# Mutating a nanobody against a Nitrospirota response regulatory protein

The target is a response regulatory domain-containing protein from Nitrospirota.

Target sequence: MAEKILVVDDELLILSVIEKALSKEGYKIIKARNMEEFIISLRQAPFNMLITDVYMDWNTADGIISEVKEVSPSIKVLCMSGSADKSKKYPFIEKPFKISDLRKKVRDILDELS

Starting nanobody (VHH), numbered sequentially along the chain: QVQLVETGGGLVQAGGSLRLSCAASGSTSRINYMGWFRQAPGKEREFVATIFWRSGRTYYADSVKGRFTISRDNGKNMVYLQMHSLKPEDTAIYYCAALARAPGNPNEYEYYWGQGTQVTVSS

In silico complex, binder last:
């Protein structure tokens, strides 16, 4: 029954912080720090939410979102950026972020009507 | 159900080339991606390459980038792994794998494996 969140980021410390913060709120967190882990993680579909870094050396955020939507068509998306995201396509949170801001953003997005 | 059969393994000298094939049959319209994993003696099974069925996007393990190419045959439910510049460390059993949506539940995915084909690269 726990909402399942896939988190994609090549920074291991960021993944650990997000997992700890969101697991305390009752979410099931699946982490992928590289392309191989991302591919394998899709076996655990469906997901309720994808949290992904905007810049990765093996894919773009749009590419990652496209592949996740194939296994979770109704997925909610939150992008993470080290600078202001100019795109209006997906919600984003700027790194560095406060844990309280992350938790609020995640809950707000998950509560939106599809 | 999806059934996967690999062919094309064999013995090749270092620096050589080999092409593996994987034929998928059964409920193939539900495939999300197909790919290749390998298992060397005494090691865990590791990811090699994948191709996403709808997007056509491909992904490769760092150890094979630039040397291996995954592709699929339009209309034949076939996936290929073209291997070039083979090294002794590429020696392994190569397994075809598929992630596919379960036939009775559109929100459930199942993972299928072939029986594997041996690739041996001699120095």

Every structure and outcome here comes from computational prediction, with nothing measured in a lab.

## p.Asn32Val

Problem: The binder's Asn32, in CDR1, rests against target Val71. Where does the p.Asn32Val variant land relative to the starting design?

Solution: Above it, in the prediction, so it becomes the baseline for further mutations. Val32 keeps the Val71 contact, while binder Arg57 loses a salt bridge to target Glu67. A nonpolar side chain probably suits the target's valine better than a polar amide does.

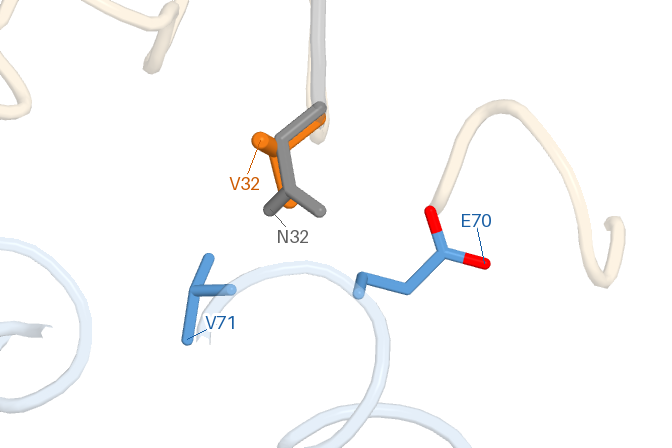
The p.Asn32Val site, with the old side chain in gray, the new one in orange, and target Glu70 and Val71 in blue. Only one of the repeated predictions is pictured each time, with dashes for its possible hydrogen bonds; the text counts only contacts that most of the models share.

## p.Phe52Asn and p.Tyr111Trp

Problem: In the binder, Phe52 of CDR2 touches target Ile39, Leu42 and Glu67, and Tyr111 of CDR3 lies against target Arg43. Is p.Phe52Asn with p.Tyr111Trp an upgrade?

Solution: No, a predicted downgrade, and the baseline stays. Asn52 hydrogen-bonds to Glu67 and meets target Glu70 but leaves both hydrophobic partners, while Trp111 touches Ile39 and Arg43. Binder Tyr33 shifts from Ile39 to Glu67, and Val32 loses target Val71. Disrupted hydrophobic packing may be the cost, though neither mutation is tested alone.

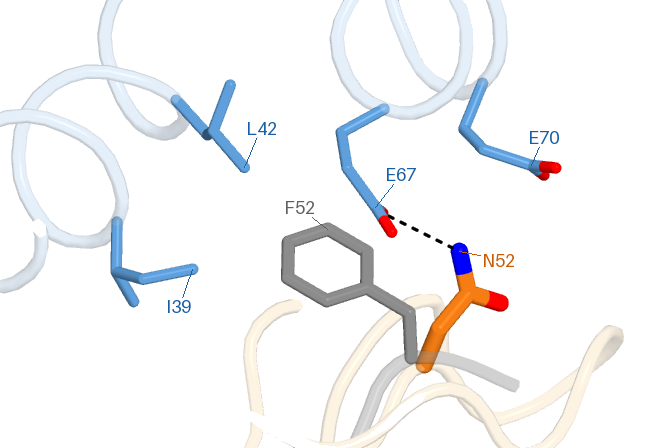
The p.Phe52Asn site with target Ile39, Leu42, Glu67 and Glu70.

## p.Tyr109His

Problem: Binder Tyr109, in CDR3, contacts target Ala45 and Val71 and hydrogen-bonds to the Val71 backbone. Does the p.Tyr109His variant outperform the baseline at binding?

Solution: No, they are predicted to perform alike, and tyrosine stays. His109 keeps both packing contacts without the hydrogen bond, suggesting that the bond adds little.

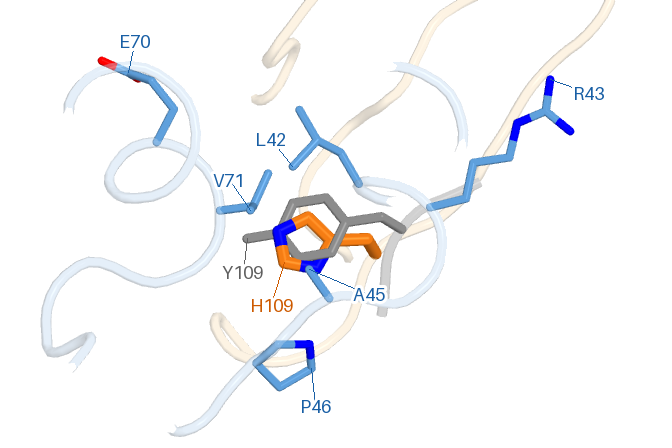
The p.Tyr109His site with nearby target residues, including Ala45 and Val71.

## p.Arg54Ile and p.Asn107Glu

Problem: The binder's Arg54, in CDR2, leans on target Glu70 and forms a salt bridge with it, while Asn107, in CDR3, grazes target Ala45 and Pro46. Is this binder improved by p.Arg54Ile with p.Asn107Glu?

Solution: It appears not; predicted binding worsens, and both are dropped. Ile54 touches Glu70 without the charge pairing, and Glu107 only brushes Pro46. Binder Phe52 and Ser55 gain contacts with Glu70. Losing a positive charge and adding a negative one may be unhelpful near an acidic helix, but the two effects cannot be separated.

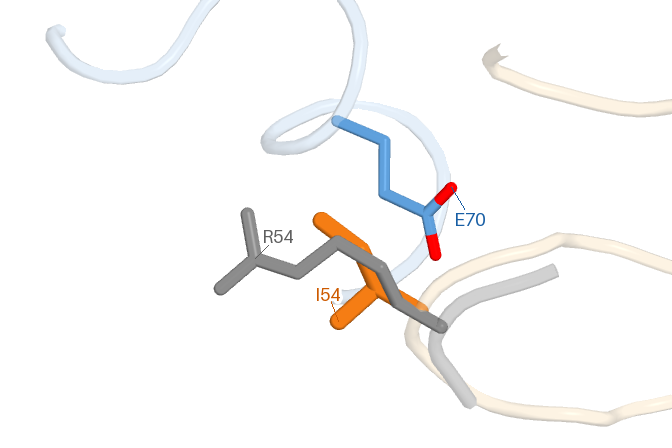
The p.Arg54Ile site beside target Glu70.

## p.Tyr111Ile

Problem: Binder Tyr111 sets its ring against target Arg43. With p.Tyr111Ile, is binding tightened or loosened?

Solution: Tightened, by the look of the prediction, and this variant becomes the baseline. Ile111 still meets Arg43, and binder Tyr109 now reaches it too, although binder Tyr59 loses target Ile39. A compact hydrophobic residue may fit along the arginine's carbon chain while leaving room for Tyr109.

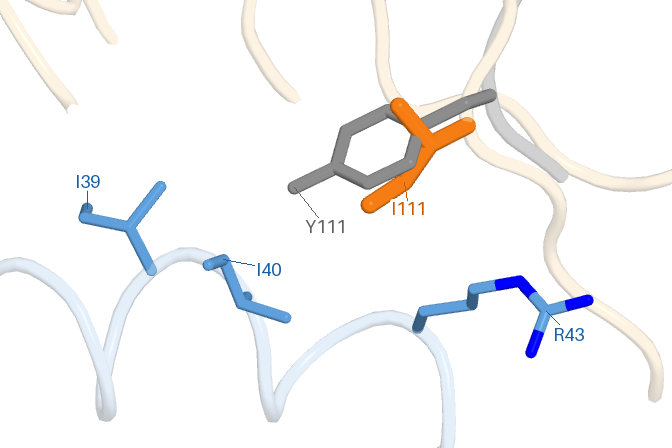
The p.Tyr111Ile site with target Ile39, Ile40 and Arg43.

## p.Tyr109Phe

Problem: Binder Tyr109 now touches target Arg43, Ala45 and Val71, and still hydrogen-bonds to the Val71 backbone. Where does the p.Tyr109Phe variant land relative to the baseline?

Solution: On par, as modelled, so it is not adopted. Phe109 keeps all three neighbors without the bond, and binder Phe37 picks up target Glu36. As with histidine, the ring's packing seems to matter more than tyrosine's hydroxyl.

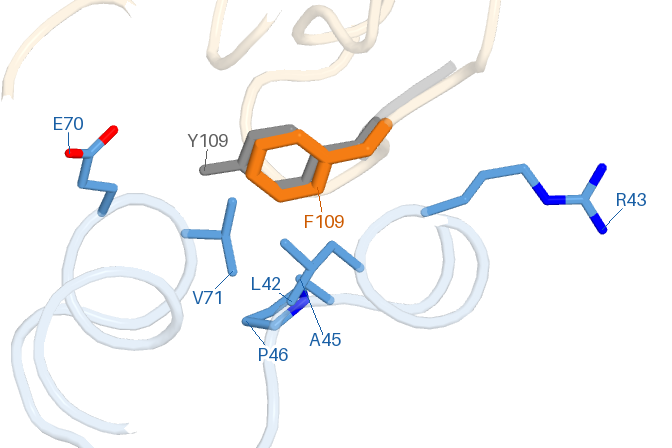
The p.Tyr109Phe site among target residues including Arg43, Ala45 and Val71.

## p.Tyr59His

Problem: Binder Tyr59, in CDR2, sits against target Met35 and Glu67 and hydrogen-bonds to the latter. Is p.Tyr59His an upgrade?

Solution: No, more of a predicted sidegrade, and the baseline is unchanged. His59 reproduces both contacts and the hydrogen bond, which may be why it can stand in. Nearby, binder Arg57 gains contacts with target Asn59, Gly63 and Glu67, while binder Arg54 loses its packing with target Glu70 and Ser55 its bond to Glu67.

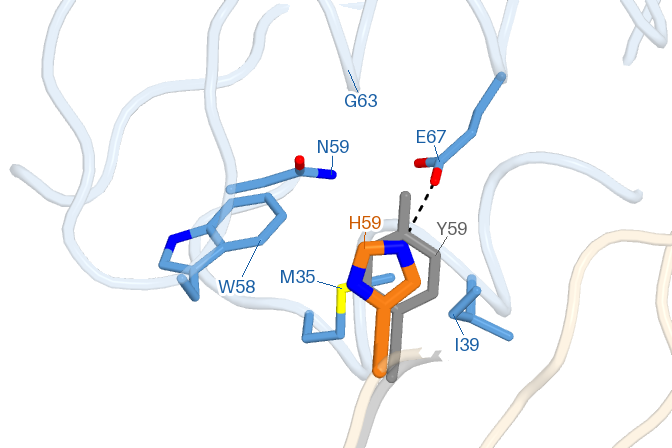
The p.Tyr59His site with target residues including Met35, Asn59 and Glu67.

## p.Leu99Val

Problem: Binder Leu99, in CDR3, nestles against target Leu42 and Arg43. Does the p.Leu99Val variant outperform the baseline at binding?

Solution: No, it is predicted to underperform by a wide margin, and leucine stays. The variant cannot be placed reliably on the target, so its contacts are unknown. One possibility is that valine, a carbon shorter, cannot span the gap that leucine fills.

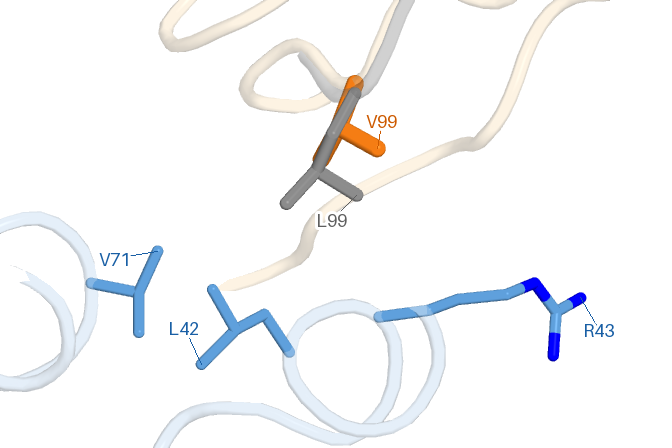
The p.Leu99Val variant laid onto the baseline's pose, with target Leu42, Arg43 and Val71.

## p.Tyr59Phe

Problem: Binder Tyr59 touches target Met35 and Glu67, offering Glu67 a hydrogen bond. Is this binder improved by p.Tyr59Phe, which removes the hydroxyl?

Solution: It appears not; computed binding worsens, and tyrosine is retained. Phe59 touches target Met35 and Asn59 but loses Glu67. Elsewhere, binder Tyr33 gains target Leu42, and binder Arg57 gains target Gly63. Since histidine keeps the Glu67 bond and holds level, a hydrogen-bond donor probably matters here.

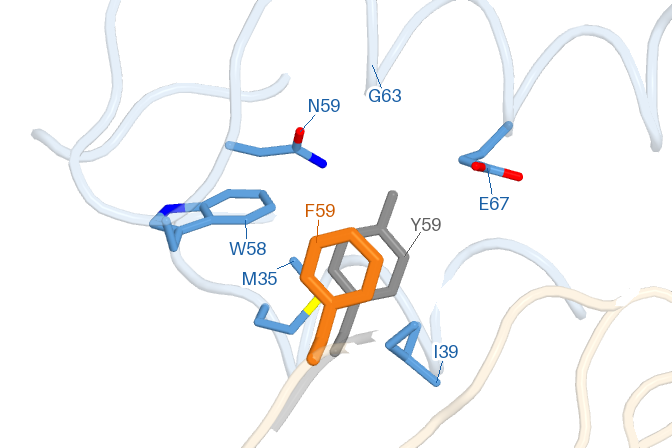
The p.Tyr59Phe site with target residues including Met35, Asn59 and Glu67.

## p.Ile111Asp

Problem: Binder Ile111 lies along the positively charged target Arg43. With p.Ile111Asp, is binding tightened or loosened?

Solution: Greatly loosened, by the look of the prediction, so isoleucine stays. Asp111 keeps the contact and even forms a salt bridge with Arg43, but binder Tyr109 loses its hold on that residue. The charge pair probably cannot repay the lost hydrophobic packing and the cost of stripping water from a carboxylate.

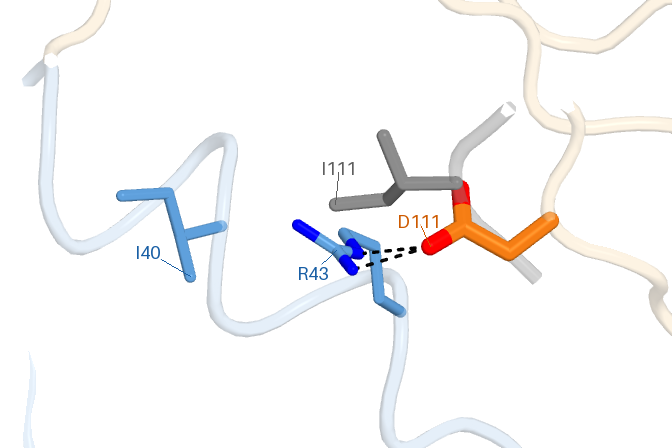
The p.Ile111Asp site with target Ile40 and Arg43.

## p.Arg54Lys and p.Ile111Thr

Problem: Binder Arg54 forms a salt bridge with target Glu70, and binder Ile111 contacts target Arg43. Where does a variant with p.Arg54Lys and p.Ile111Thr land relative to the baseline?

Solution: Below it, as computed, and neither is kept. Lys54 touches Glu70 without a salt bridge, Thr111 hardly reaches Arg43, and binder Tyr109 loses Arg43 as well. Both sites give something up, so either could be responsible.

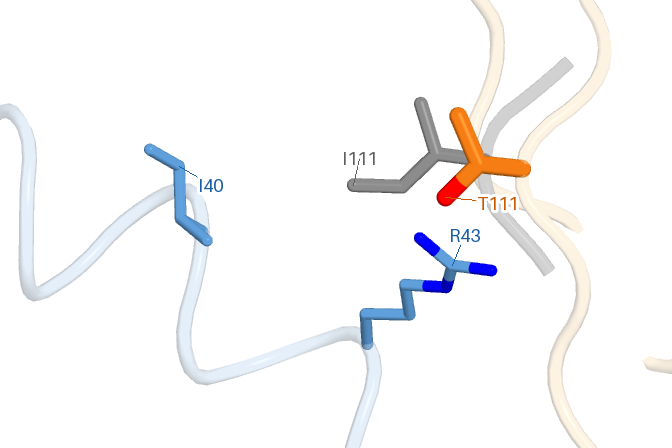
The p.Ile111Thr site with target Ile40 and Arg43.

## p.Arg57Asn and p.Asn107Thr

Problem: Binder Arg57, in CDR2, only skims target Gly63, Ser66 and Glu67, and binder Asn107 is similarly loose beside target Ala45 and Pro46. Is p.Arg57Asn with p.Asn107Thr an upgrade?

Solution: Yes, a predicted upgrade, and both join the baseline. Asn57 hydrogen-bonds to Glu67, and Thr107 settles against Pro46 in a target loop. Turning marginal contacts into definite ones plausibly explains the gain, though neither mutation can claim it alone.

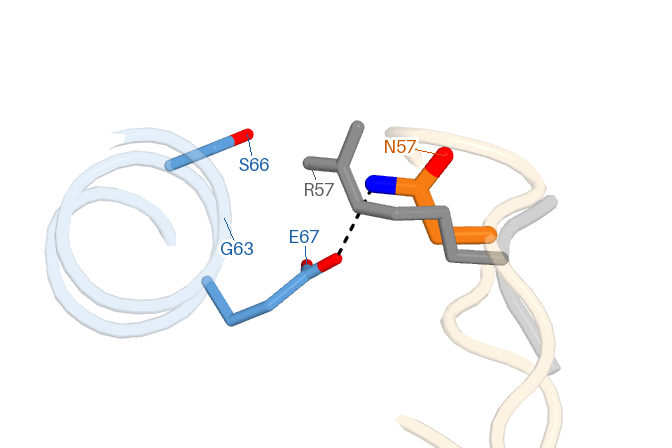
The p.Arg57Asn site with target Gly63, Ser66 and Glu67.

## p.Tyr33Leu and p.Asn57Arg

Problem: Binder Tyr33, in CDR1, presses on target Ile39 and hydrogen-bonds to its backbone, while binder Asn57 bonds to target Glu67. Does a variant with p.Tyr33Leu and p.Asn57Arg outperform the baseline at binding?

Solution: No, it underperforms badly in the prediction and is discarded. Leu33 touches Ile39 without the backbone bond, and the restored Arg57 makes a hydrogen bond to target Ser66 and a salt bridge to Glu67. Binder Phe37 and Phe52 lose target Ile40 and Ile39, respectively. A poorer fit on this helix may outweigh the new polar contacts, but each mutation's share is unknown.

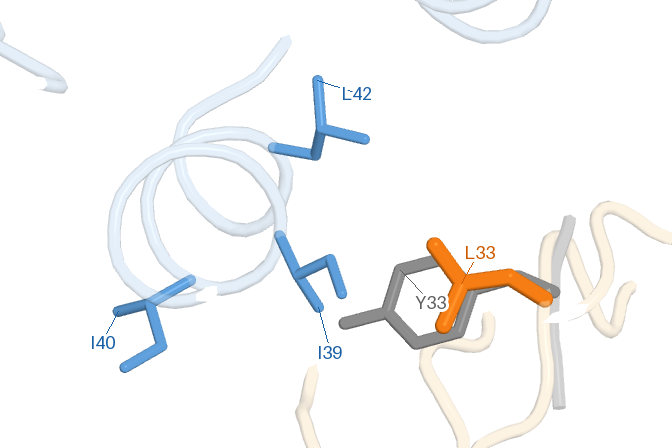
The p.Tyr33Leu site with target Ile39, Ile40 and Leu42.

## p.Leu99Tyr

Problem: Binder Leu99 still sits against target Leu42 and Arg43. Is this binder improved by p.Leu99Tyr?

Solution: It appears not; predicted binding worsens sharply, and leucine remains. Tyr99 keeps both partners and bonds to the Leu42 backbone, and binder Tyr59 gains a bond to target Asn59. However, binder Tyr33 loses its bond to target Ile39, and binder Tyr109 loses target Arg43 and Ala45. The larger ring likely displaces its neighbors. Together with the valine result, this suggests a space sized for leucine.

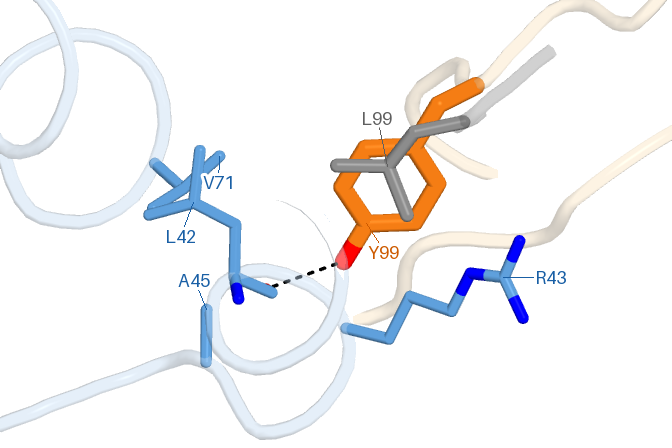
The p.Leu99Tyr site with target Leu42, Arg43, Ala45 and Val71.

## p.Arg54Lys and p.Ser55Arg

Problem: In the binder's CDR2, Arg54 now simply rests on target Glu70, and Ser55 hydrogen-bonds to target Glu67. With p.Arg54Lys and p.Ser55Arg, is binding tightened or loosened?

Solution: Loosened, going by the prediction, so the baseline holds. Lys54 still touches Glu70, while Arg55 trades the Glu67 bond for contact with target Ser66 and a salt bridge to Glu70. That trade may be unfavorable, or lysine may be a poor substitute at position 54.

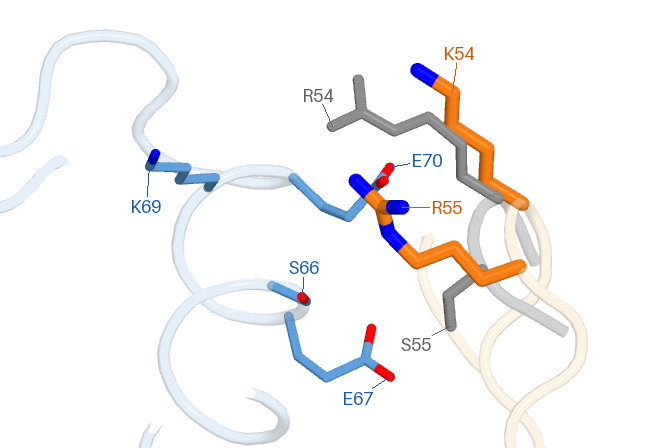
The p.Ser55Arg and p.Arg54Lys sites with target Ser66, Glu67, Lys69 and Glu70.

## p.Tyr59Ile and p.Tyr109Ile

Problem: Binder Tyr59 contacts target Met35, Asn59 and Glu67, hydrogen-bonding to the last, and binder Tyr109 spans target Arg43, Ala45 and Val71. Where does a variant with p.Tyr59Ile and p.Tyr109Ile land relative to the baseline?

Solution: Far below it, as modelled, and both tyrosines stay. The predicted complex is too uncertain to reveal contacts. Removing two rings and a donor to Glu67 at once may take away too much of the interface.

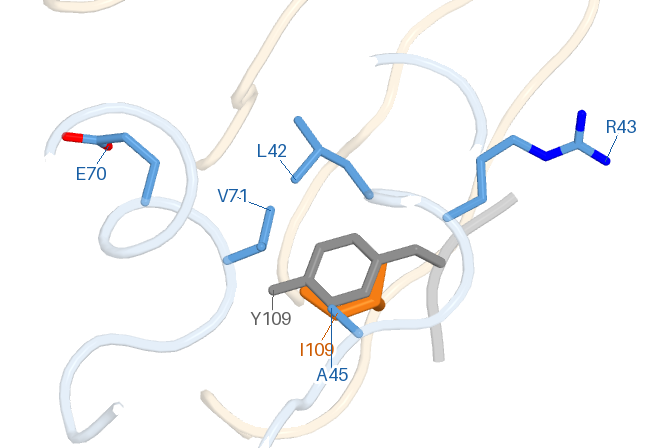
The p.Tyr109Ile site with target residues including Arg43, Ala45 and Val71.

## The final design

The best design carries p.Asn32Val, p.Arg57Asn, p.Asn107Thr and p.Tyr111Ile. It is predicted to be far better than the starting nanobody, and its interface is modelled with confidence.

Final sequence: QVQLVETGGGLVQAGGSLRLSCAASGSTSRIVYMGWFRQAPGKEREFVATIFWRSGNTYYADSVKGRFTISRDNGKNMVYLQMHSLKPEDTAIYYCAALARAPGNPTEYEIYWGQGTQVTVSS

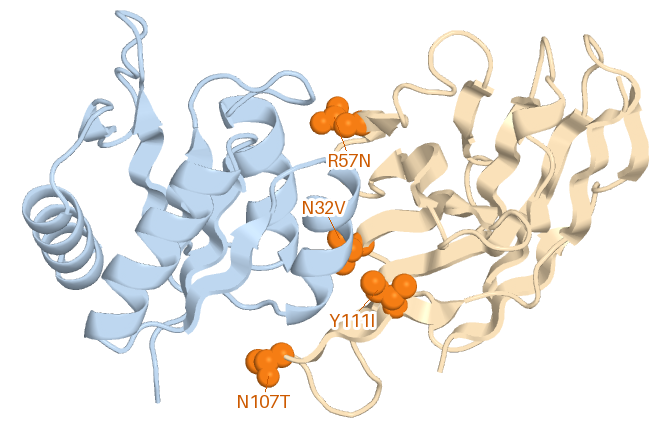
The whole final complex, with the target in pale blue, the binder in pale orange and the side chains that differ from the start as orange spheres.

## What this target wants from a binder

The predictions favor hydrophobic coverage of the target helix running through Met35, Ile39, Ile40, Leu42 and Arg43. The binder's Tyr33, Phe37, Phe47, Thr50 and Phe52 gather around Ile39, although only Tyr33 and Phe52 are mutated, each in an unfavorable pair. Beside Arg43, the preferred binder residues are leucine at 99 and isoleucine at 111. Near target Val71, valine is favored at binder position 32, and tyrosine, phenylalanine and histidine all serve at 109.

At target Glu67, the predictions favor neutral hydrogen-bond donors, supplied by binder Ser55, Asn57 and Tyr59. The evidence is clearest at 59, which seems to need a ring that can also donate a bond. Binder Arg54, beside target Glu70, and Thr107, beside target Pro46, look worth keeping, though their support comes only from paired mutations.

The predictions argue against resizing binder Leu99, putting a negative charge at 111, or removing the rings at 59 and 109 together. They also warn against trading an existing fit for a salt bridge: the variants that gain one at binder position 55, 57 or 111 all fare worse.